Interviewer: The target is ferrous iron transport protein A from Paenibacillus, possibly just one domain of it: MPEHISLLRIPMGQTVRLQSLASLHPSLRRRLTDMGIDEGSIIRLKKISLLGGPIVIECNGQLIGLRQNQVKQLEVVPTWT

The starting antibody Fv, numbered sequentially along each chain, is: VH: QVQLVESGGGVAQPGRSLRLSCAASGFTFDDYPMHWVRQAPGKGLEWVAGIAIIINETYYTDSVKGRFTISRDNSRSTLYLDINSLRAEDTAVYYCARAEEDDDGNLNMLWGLGTLVTVSS VL: DIQVTQSPSSLSAFVGDRVTITCRASQGEEVKVNWYQQKPGRAPKLLISSNSNRQRGVPSRFTASGSGTHFTLTISSLQPEDFATYYCQQYGLDSQVAFGGGTKVDIK

A model of the two together, with the target as the first chain:
Amino acid sequence: MPEHISLLRIPMGQTVRLQSLASLHPSLRRRLTDMGIDEGSIIRLKKISLLGGPIVIECNGQLIGLRQNQVKQLEVVPTWT
Amino acid sequence: QVQLVESGGGVAQPGRSLRLSCAASGFTFDDYPMHWVRQAPGKGLEWVAGIAIIINETYYTDSVKGRFTISRDNSRSTLYLDINSLRAEDTAVYYCARAEEDDDGNLNMLWGLGTLVTVSS
Amino acid sequence: DIQVTQSPSSLSAFVGDRVTITCRASQGEEVKVNWYQQKPGRAPKLLISSNSNRQRGVPSRFTASGSGTHFTLTISSLQPEDFATYYCQQYGLDSQVAFGGGTKVDIK
């Protein structure tokens, strides 16, 4: 089995593959799916607020702001790129 | 109840090193960015360093880069500030702070009580 | 490092006066400002978050507004318990956290 790691363990700017949305709150999962973000999507961490505000990820050329406690549930695998 | 308790302050000579600790309780420590803010006697607040929840994301004010290291031990719910090459201008009360989201979703800091560092020859 | 400036650095006013404190933030992405009150020997107390949101228990005489790089805190009718130093704090997506230099308010 490929090892899942938290997106929080990935250096800023590095691209990764989103492994699963299953642990997310249904409304967040629906929002991401509506934006075309599903399992297997290539994402990267772009920006972070130092006071615990949004973490910005990029997927499909779009920037998405997520709360830090939402991001901690995202599991990813490294890309080979 | 949320509590931040700083320790490790004291008197030190210039050029020496000191470790400050901040014991956190009453919340899930791993989930929050943490900060050090200092205040020299009779002076204003100065943000010193911050550590994100994302691995290896640490930030410093320019005057402490290369001398100070912020770190966290999530298993012990403890924030650290390693202060090397102490200078007289590092004399201050050092506050530990948690980045906080209030009931309305607005962002701020929740403060500890502070620990005094005095650098004197 | 970003620079945040407050003016005035100090003021004295009578009870009942209207007091305005200005904070000029640095340019940044989605810049916001918090306002803190600090009394001697105590940690800062949050008054206003995210430009204008007054915290629970903070009297309605404290209001704040602003956007971009210009922010103000106003005390509409200064009271004896408002003797303190006030700090603005800038934050945002691409900014480090920084404080203004503070404004000491003395009651005549």

How does it sit?

Designer: Target L50 and L51 lie among heavy H35, Y59, A99, L107 and M109 and light Y91 and V97. CDR-H2 also reaches target L8, R9 and M12, while acidic binder residues pair with target K47, R67 and K72. All structures and binding outcomes here are computed estimates, and none has been measured.

Interviewer: What happens with heavy A52L + light S95Q?

Designer: Heavy A52, in CDR-H2, only grazes target I48, and light S95, in CDR-L3, grazes target L50. The mutant is predicted to boost binding and becomes the running best. Heavy L52 rests against target L50, while light Q95 brushes M12, I48 and L50. Better hydrophobic cover of L50 is a plausible reason, though the swaps share the credit.

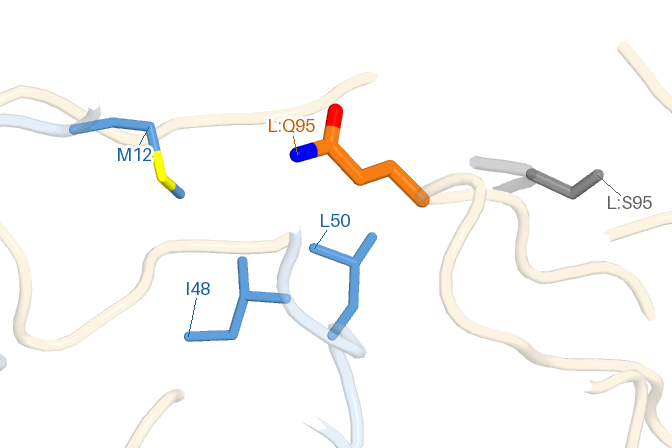
Light S95Q beside target M12, I48 and L50, with the old side chain gray, the new one orange and target residues blue. Each close-up shows one of several predicted models, with close polar atoms joined by dashes; a bond that most other predictions lack is treated as absent in the text.

Interviewer: And light L93P?

Designer: This CDR-L3 leucine lies against target K47, I48 and P54. The modelled interface deteriorates. Proline makes no lasting contact, and both the light E29 salt bridge to target K47 and the heavy H35 contact with L51 disappear. Proline probably lacks the reach, and may also reshape the loop.

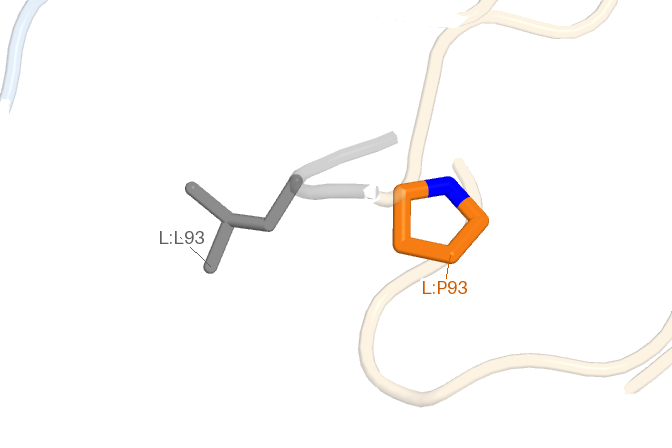
Light L93P, with the old binder overlaid on the new pose and no target residue near enough to draw.

Interviewer: What about heavy P33V + E100F?

Designer: P33, in CDR-H1, skims target L50, and E100, in CDR-H3, forms a salt bridge with target K72. The pair underperforms in silico. Valine skims L50 much as proline does, and phenylalanine only brushes target L51. Trading a charge pair for so little contact may explain the drop.

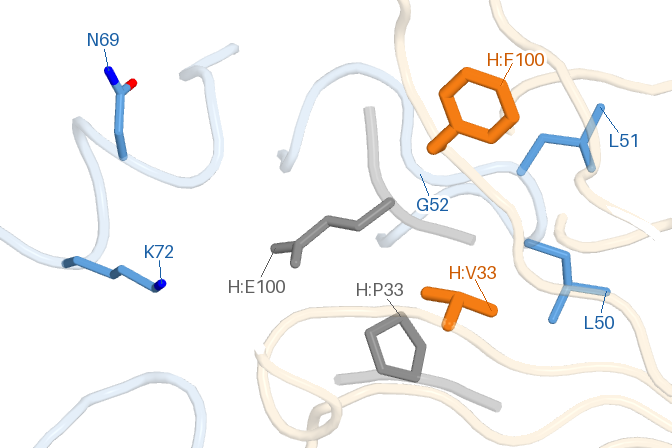
Heavy P33V + E100F with target L50, L51, G52, N69 and K72.

Interviewer: How does heavy D31W fare?

Designer: In the running best, this CDR-H1 aspartate has a salt bridge to target R9. The predicted effect is negative. Tryptophan spreads over target S6, L8 and K72, heavy D30 takes over the bridge, and light L93 gains target S49. With so much retained or added, the contacts don't explain the decline.

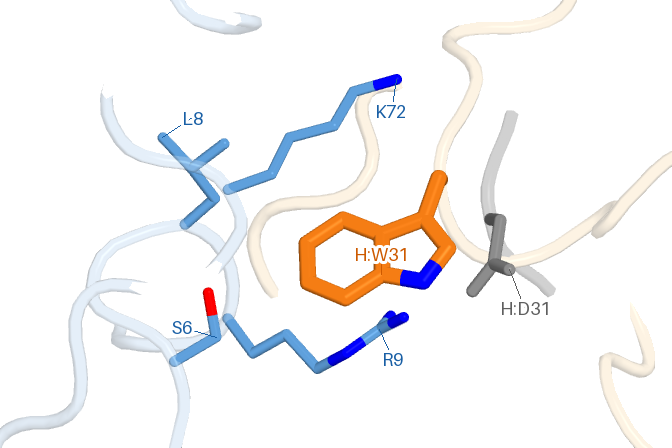
Heavy D31W with target S6, L8, R9 and K72.

Interviewer: What does heavy L107G do?

Designer: L107, in CDR-H3, presses against target L51. The mutant scores above the running best and replaces it. Glycine hardly reaches L51, but heavy E101 now meets target N69 and hydrogen-bonds to its backbone, and light K32 gains contact with target P54. Less bulk or more flexibility may let the loop settle better.

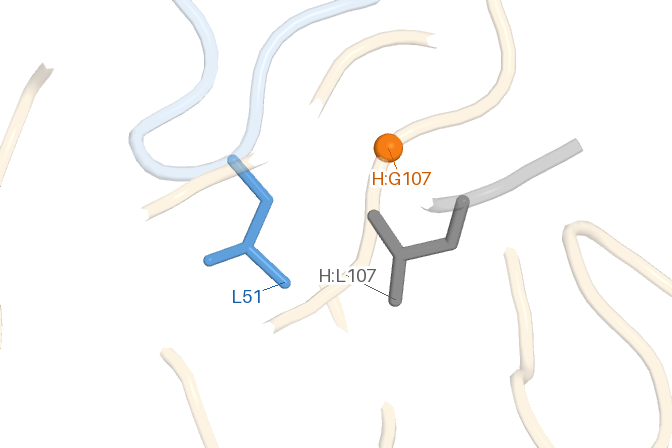
Heavy L107G beside target L51.

Interviewer: And heavy Y59S + light V97F?

Designer: Heavy Y59, in CDR-H2, covers target L50, and light V97, in CDR-L3, touches L50 and L51. The modelled interface deteriorates sharply. Phenylalanine keeps both contacts, but serine scarcely reaches L50. Heavy P33 and I53 gain contacts, yet heavy W47 loses target L50, H35 loses L51, and D31 loses its bridge to R9. Removing one ring and adding another elsewhere may distort the pocket around the leucines.

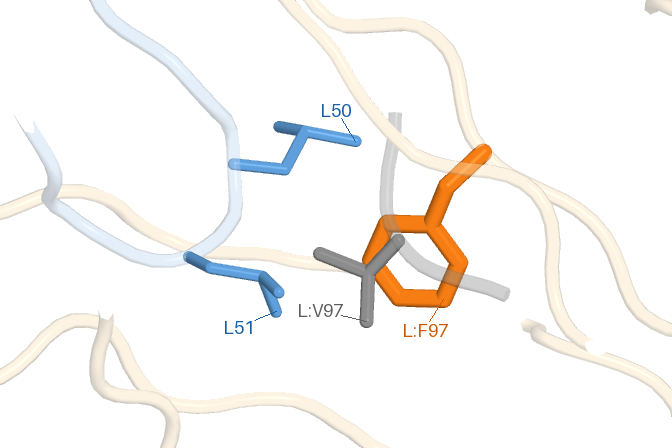
Light V97F with target L50 and L51.

Interviewer: What comes of heavy I54G + light L93Y?

Designer: Heavy I54, in CDR-H2, lies along target R9, I10, P11 and M12. Light L93 touches target K47, I48, P54 and V56. The mutant scores below the running best. Tyrosine exchanges V56 for S49 and hydrogen-bonds to the P54 backbone, while glycine just grazes R9. New hydrogen bonds form elsewhere, but heavy E57 loses target M12, and E101 loses G52 and its bond to G53. Those losses may outweigh the gains.

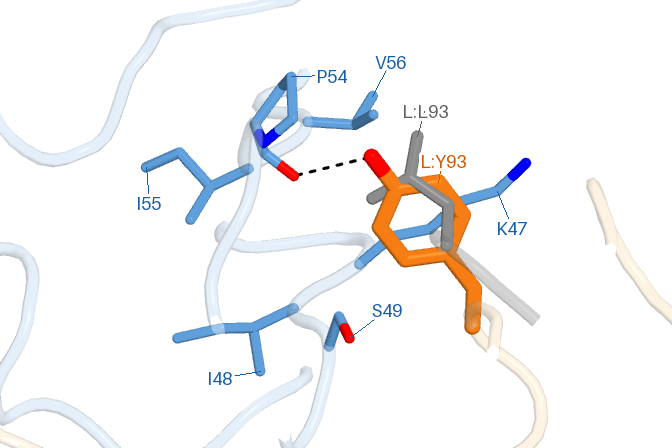
Light L93Y with target K47, I48, S49, P54, I55 and V56.

Interviewer: How about heavy I53L + I54N?

Designer: Both are in CDR-H2, with I53 against target L8 and R9, and I54 along R9 through M12. This mutant outperforms in silico and is the new running best. Leucine keeps the same partners. Asparagine touches R9 and I10 and hydrogen-bonds to the R9 backbone, and heavy E57 gains a bond to the target M12 backbone. Exposed backbone here seems to suit polar partners, though neither swap is isolated.

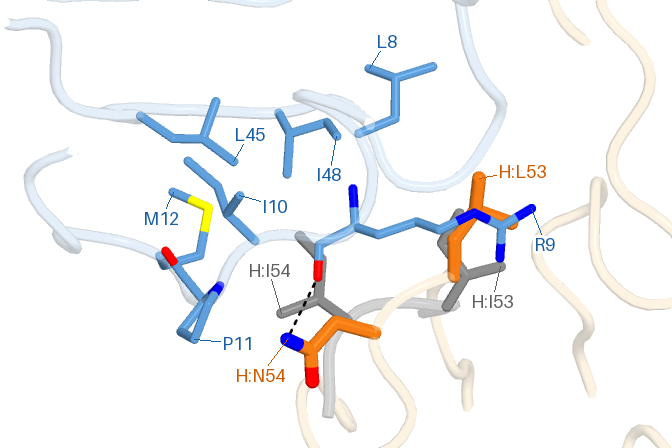
Heavy I53L + I54N with target L8, R9, I10, P11, M12, L45 and I48.

Interviewer: What about heavy G105A?

Designer: This CDR-H3 glycine sits at the fringe of target G53, P54, R67 and N69. The swap is predicted to diminish binding. Alanine makes firmer contact with R67 and N69, but the heavy D103 backbone loses its hydrogen bond to target N69. Even a methyl group may be enough to shift this loop.

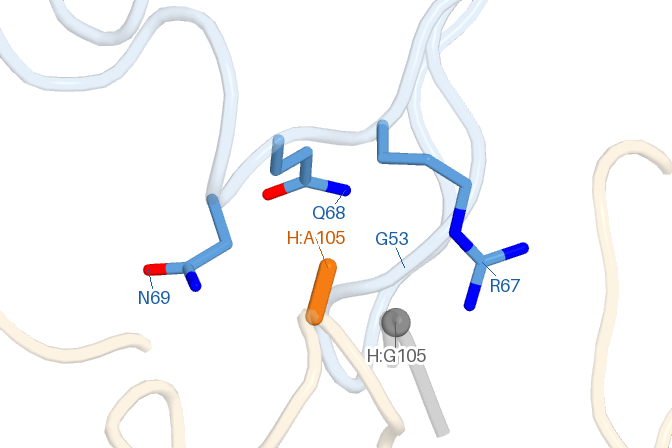
Heavy G105A with target G53, R67, Q68 and N69.

Interviewer: And heavy E101R + G107D, both in CDR-H3?

Designer: E101 touches target G52, G53, Q68 and N69, hydrogen-bonding to the backbones of G53 and N69. G107 lightly touches target L51. The predicted effect is strongly negative. Arginine puts a positive charge near target K72, and aspartate finds no stable partner. Despite light-chain gains, the heavy D102 and D103 backbones both release target N69. Repulsion and lost hydrogen bonds probably contribute.

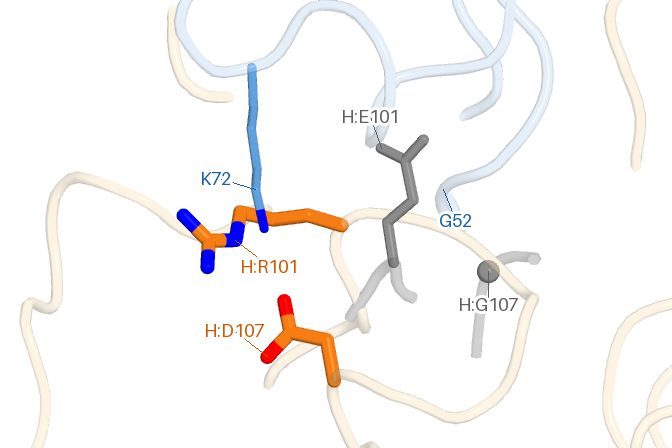
Heavy E101R + G107D with target G52 and K72, the old binder overlaid on the new pose.

Interviewer: What happens with heavy N54D + E57T?

Designer: These CDR-H2 residues hydrogen-bond to target backbone, N54 at R9 and E57 at M12, and N54 also touches I10. The mutant scores far below the running best. Both replacements make only glancing contact, and both bonds vanish. Heavy L52 gains target I48, but W47 loses L50 and D103 its bond to N69. Aspartate lacks asparagine's amide donor and threonine lacks glutamate's reach, so either could be responsible.

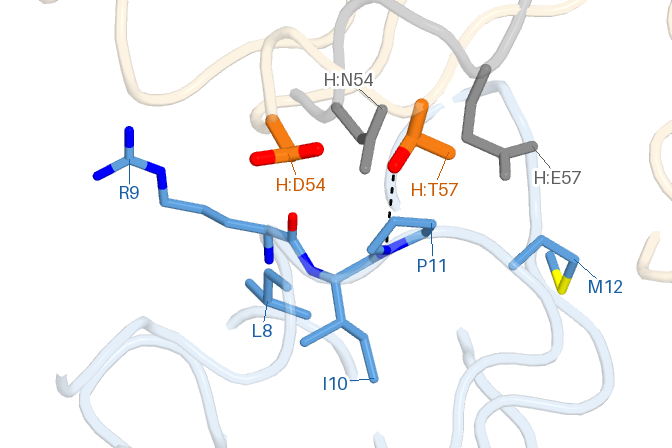
Heavy N54D + E57T with target L8, R9, I10, P11 and M12.

Interviewer: How does heavy D30F + N108S do?

Designer: D30, in CDR-H1, hydrogen-bonds through its backbone to target R9, and N108, in CDR-H3, skims target L51. Predicted binding is essentially unchanged, so the running best stays. Phenylalanine keeps the bond and leans on R9, serine still skims L51, and light L93 loses target V56. A bond made by the backbone can plausibly survive a very different side chain.

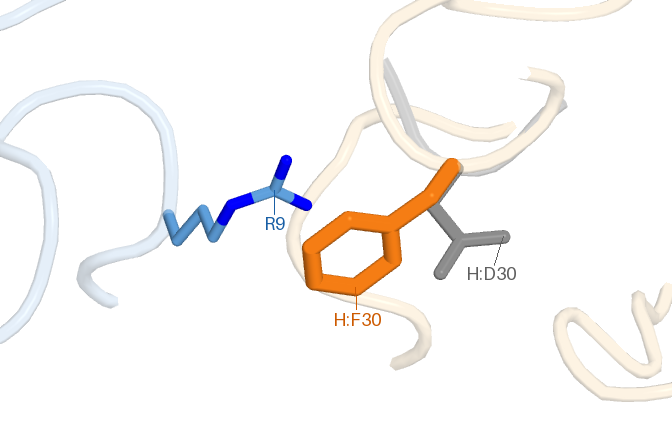
Heavy D30F beside target R9.

Interviewer: And heavy L52G + light K32F?

Designer: Heavy L52 rests against target L50, while light K32, in CDR-L1, now only grazes target P54. The pair underperforms badly in silico. Phenylalanine sits against P54, but glycine has no lasting contact. Heavy W47 also loses target L50, and N54 lets go of R9. Removing the leucine may open one wall of the pocket, though the light swap could contribute.

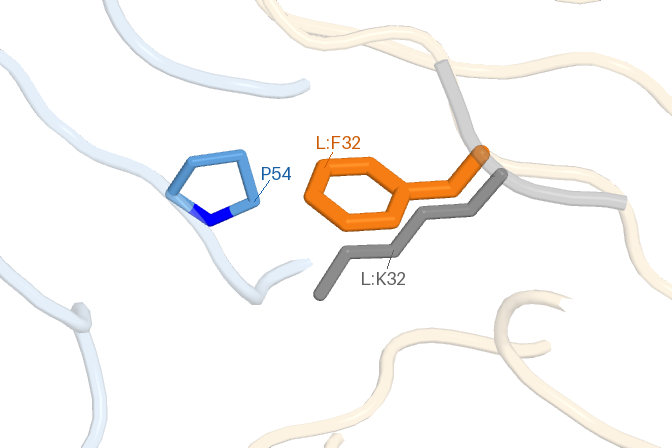
Light K32F beside target P54.

Interviewer: What of heavy H35V + light Y91S?

Designer: Heavy H35, in CDR-H1, touches target L50 and L51 and hydrogen-bonds to the L50 backbone. Light Y91, in CDR-L3, flanks L51. Together the swaps are predicted to diminish binding greatly. Valine only brushes L51, and serine falls out of contact. Light D94 gains target K47, but heavy N54, E101 and D103 all lose interactions. Shrinking both rings likely leaves the leucines poorly enclosed.

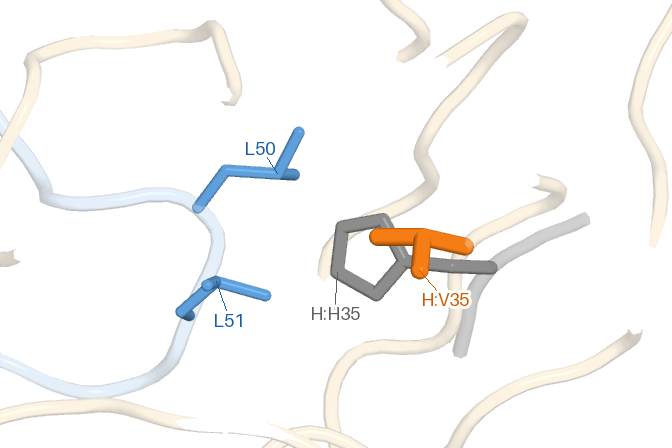
Heavy H35V with target L50 and L51.

Interviewer: How about heavy Y59I + E101T?

Designer: Y59 covers target L50, and E101 spans target G52, G53, Q68 and N69. The modelled interface deteriorates markedly. Isoleucine still meets L50. Threonine keeps the bond to the G53 backbone and touches N69, but loses the N69 bond along with G52 and Q68. Heavy N54 also loses target I10. Threonine may be too short, and isoleucine may be a poor substitute for a ring.

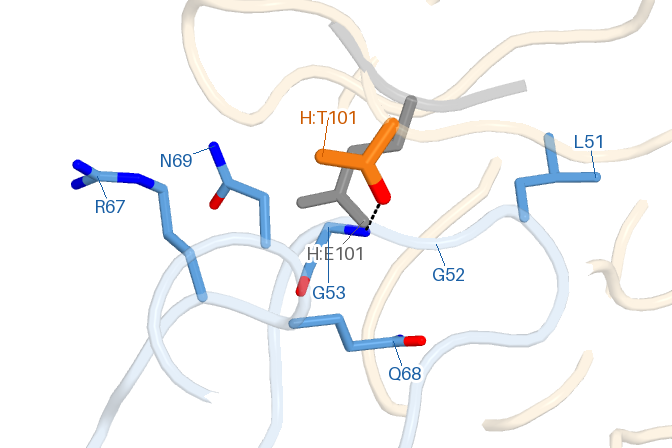
Heavy E101T with target L51, G52, G53, R67, Q68 and N69.

Interviewer: What does heavy Y59G do by itself?

Designer: It removes the ring lying against target L50, and the predicted effect is negative. Glycine holds no contact. The light G92 backbone gains a bond to target S49, but heavy E101 loses contact with G53, and D102 and D103 lose their bonds to N69. The tyrosine seems to help position the target as a whole.

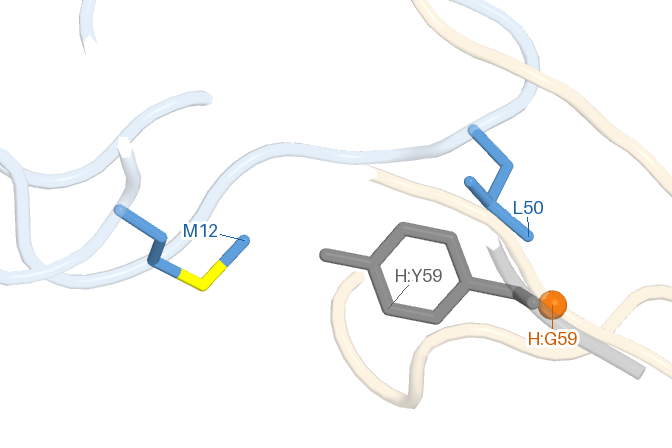
Heavy Y59G with target M12 and L50.

Interviewer: And heavy Y59F + light N34V?

Designer: Heavy Y59 again starts against target L50, and light N34, in CDR-L1, grazes target L51. The mutant scores about level with the running best and is not carried forward. Phenylalanine keeps L50 and adds target M12, while valine loses contact. Heavy E57 and light Q95 gain contacts, but E57 loses its M12 bond, and heavy N54 its close fit against R9 and I10. The ring appears to matter more than the hydroxyl.

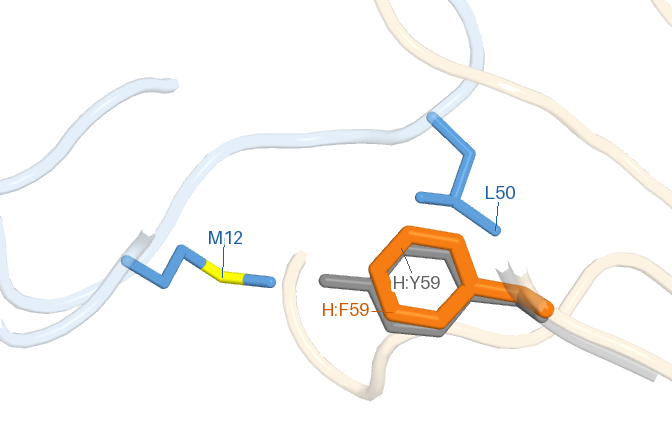
Heavy Y59F with target M12 and L50.

Interviewer: Which design is best overall?

Designer: The one with heavy A52L + I53L + I54N + L107G and light S95Q. It scores far above the start in silico, with a confidently predicted interface: VH: QVQLVESGGGVAQPGRSLRLSCAASGFTFDDYPMHWVRQAPGKGLEWVAGILLNINETYYTDSVKGRFTISRDNSRSTLYLDINSLRAEDTAVYYCARAEEDDDGNGNMLWGLGTLVTVSS VL: DIQVTQSPSSLSAFVGDRVTITCRASQGEEVKVNWYQQKPGRAPKLLISSNSNRQRGVPSRFTASGSGTHFTLTISSLQPEDFATYYCQQYGLDQQVAFGGGTKVDIK

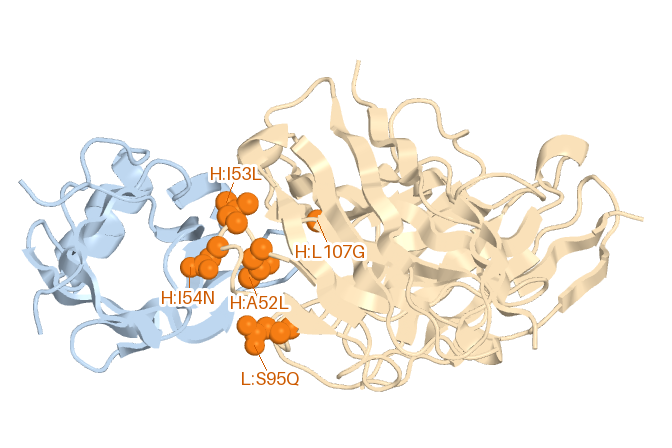
The whole final complex, with the target pale blue, the binder pale orange and side chains that differ from the start as orange spheres.

Interviewer: So what does this target want from a binder?

Designer: The predictions favor a snug, largely hydrophobic pocket for target L50 and L51. It is lined by heavy H35, framework W47, L52, A99, M109 and an aromatic at 59, with light Y91 and V97. Beside it, light L93 covers target K47, I48, P54 and V56, and light E29 pairs with K47.

Around that pocket, they favor polar partners for target backbone: heavy N54 for R9, E57 for M12, and E101 for G53 and N69. Heavy L53 covers target L8 and R9, and D31 offers R9 a negative charge. Glycines at heavy 105 and 107 seem to help the backbone of heavy D102 through D104 reach target N69 and R67.

They disfavor shrinking the pocket walls, shortening those polar side chains, placing positive charge near target K72, proline at light 93, and tryptophan at heavy 31. Several of these lessons rest on paired swaps, so they are less certain for any single position.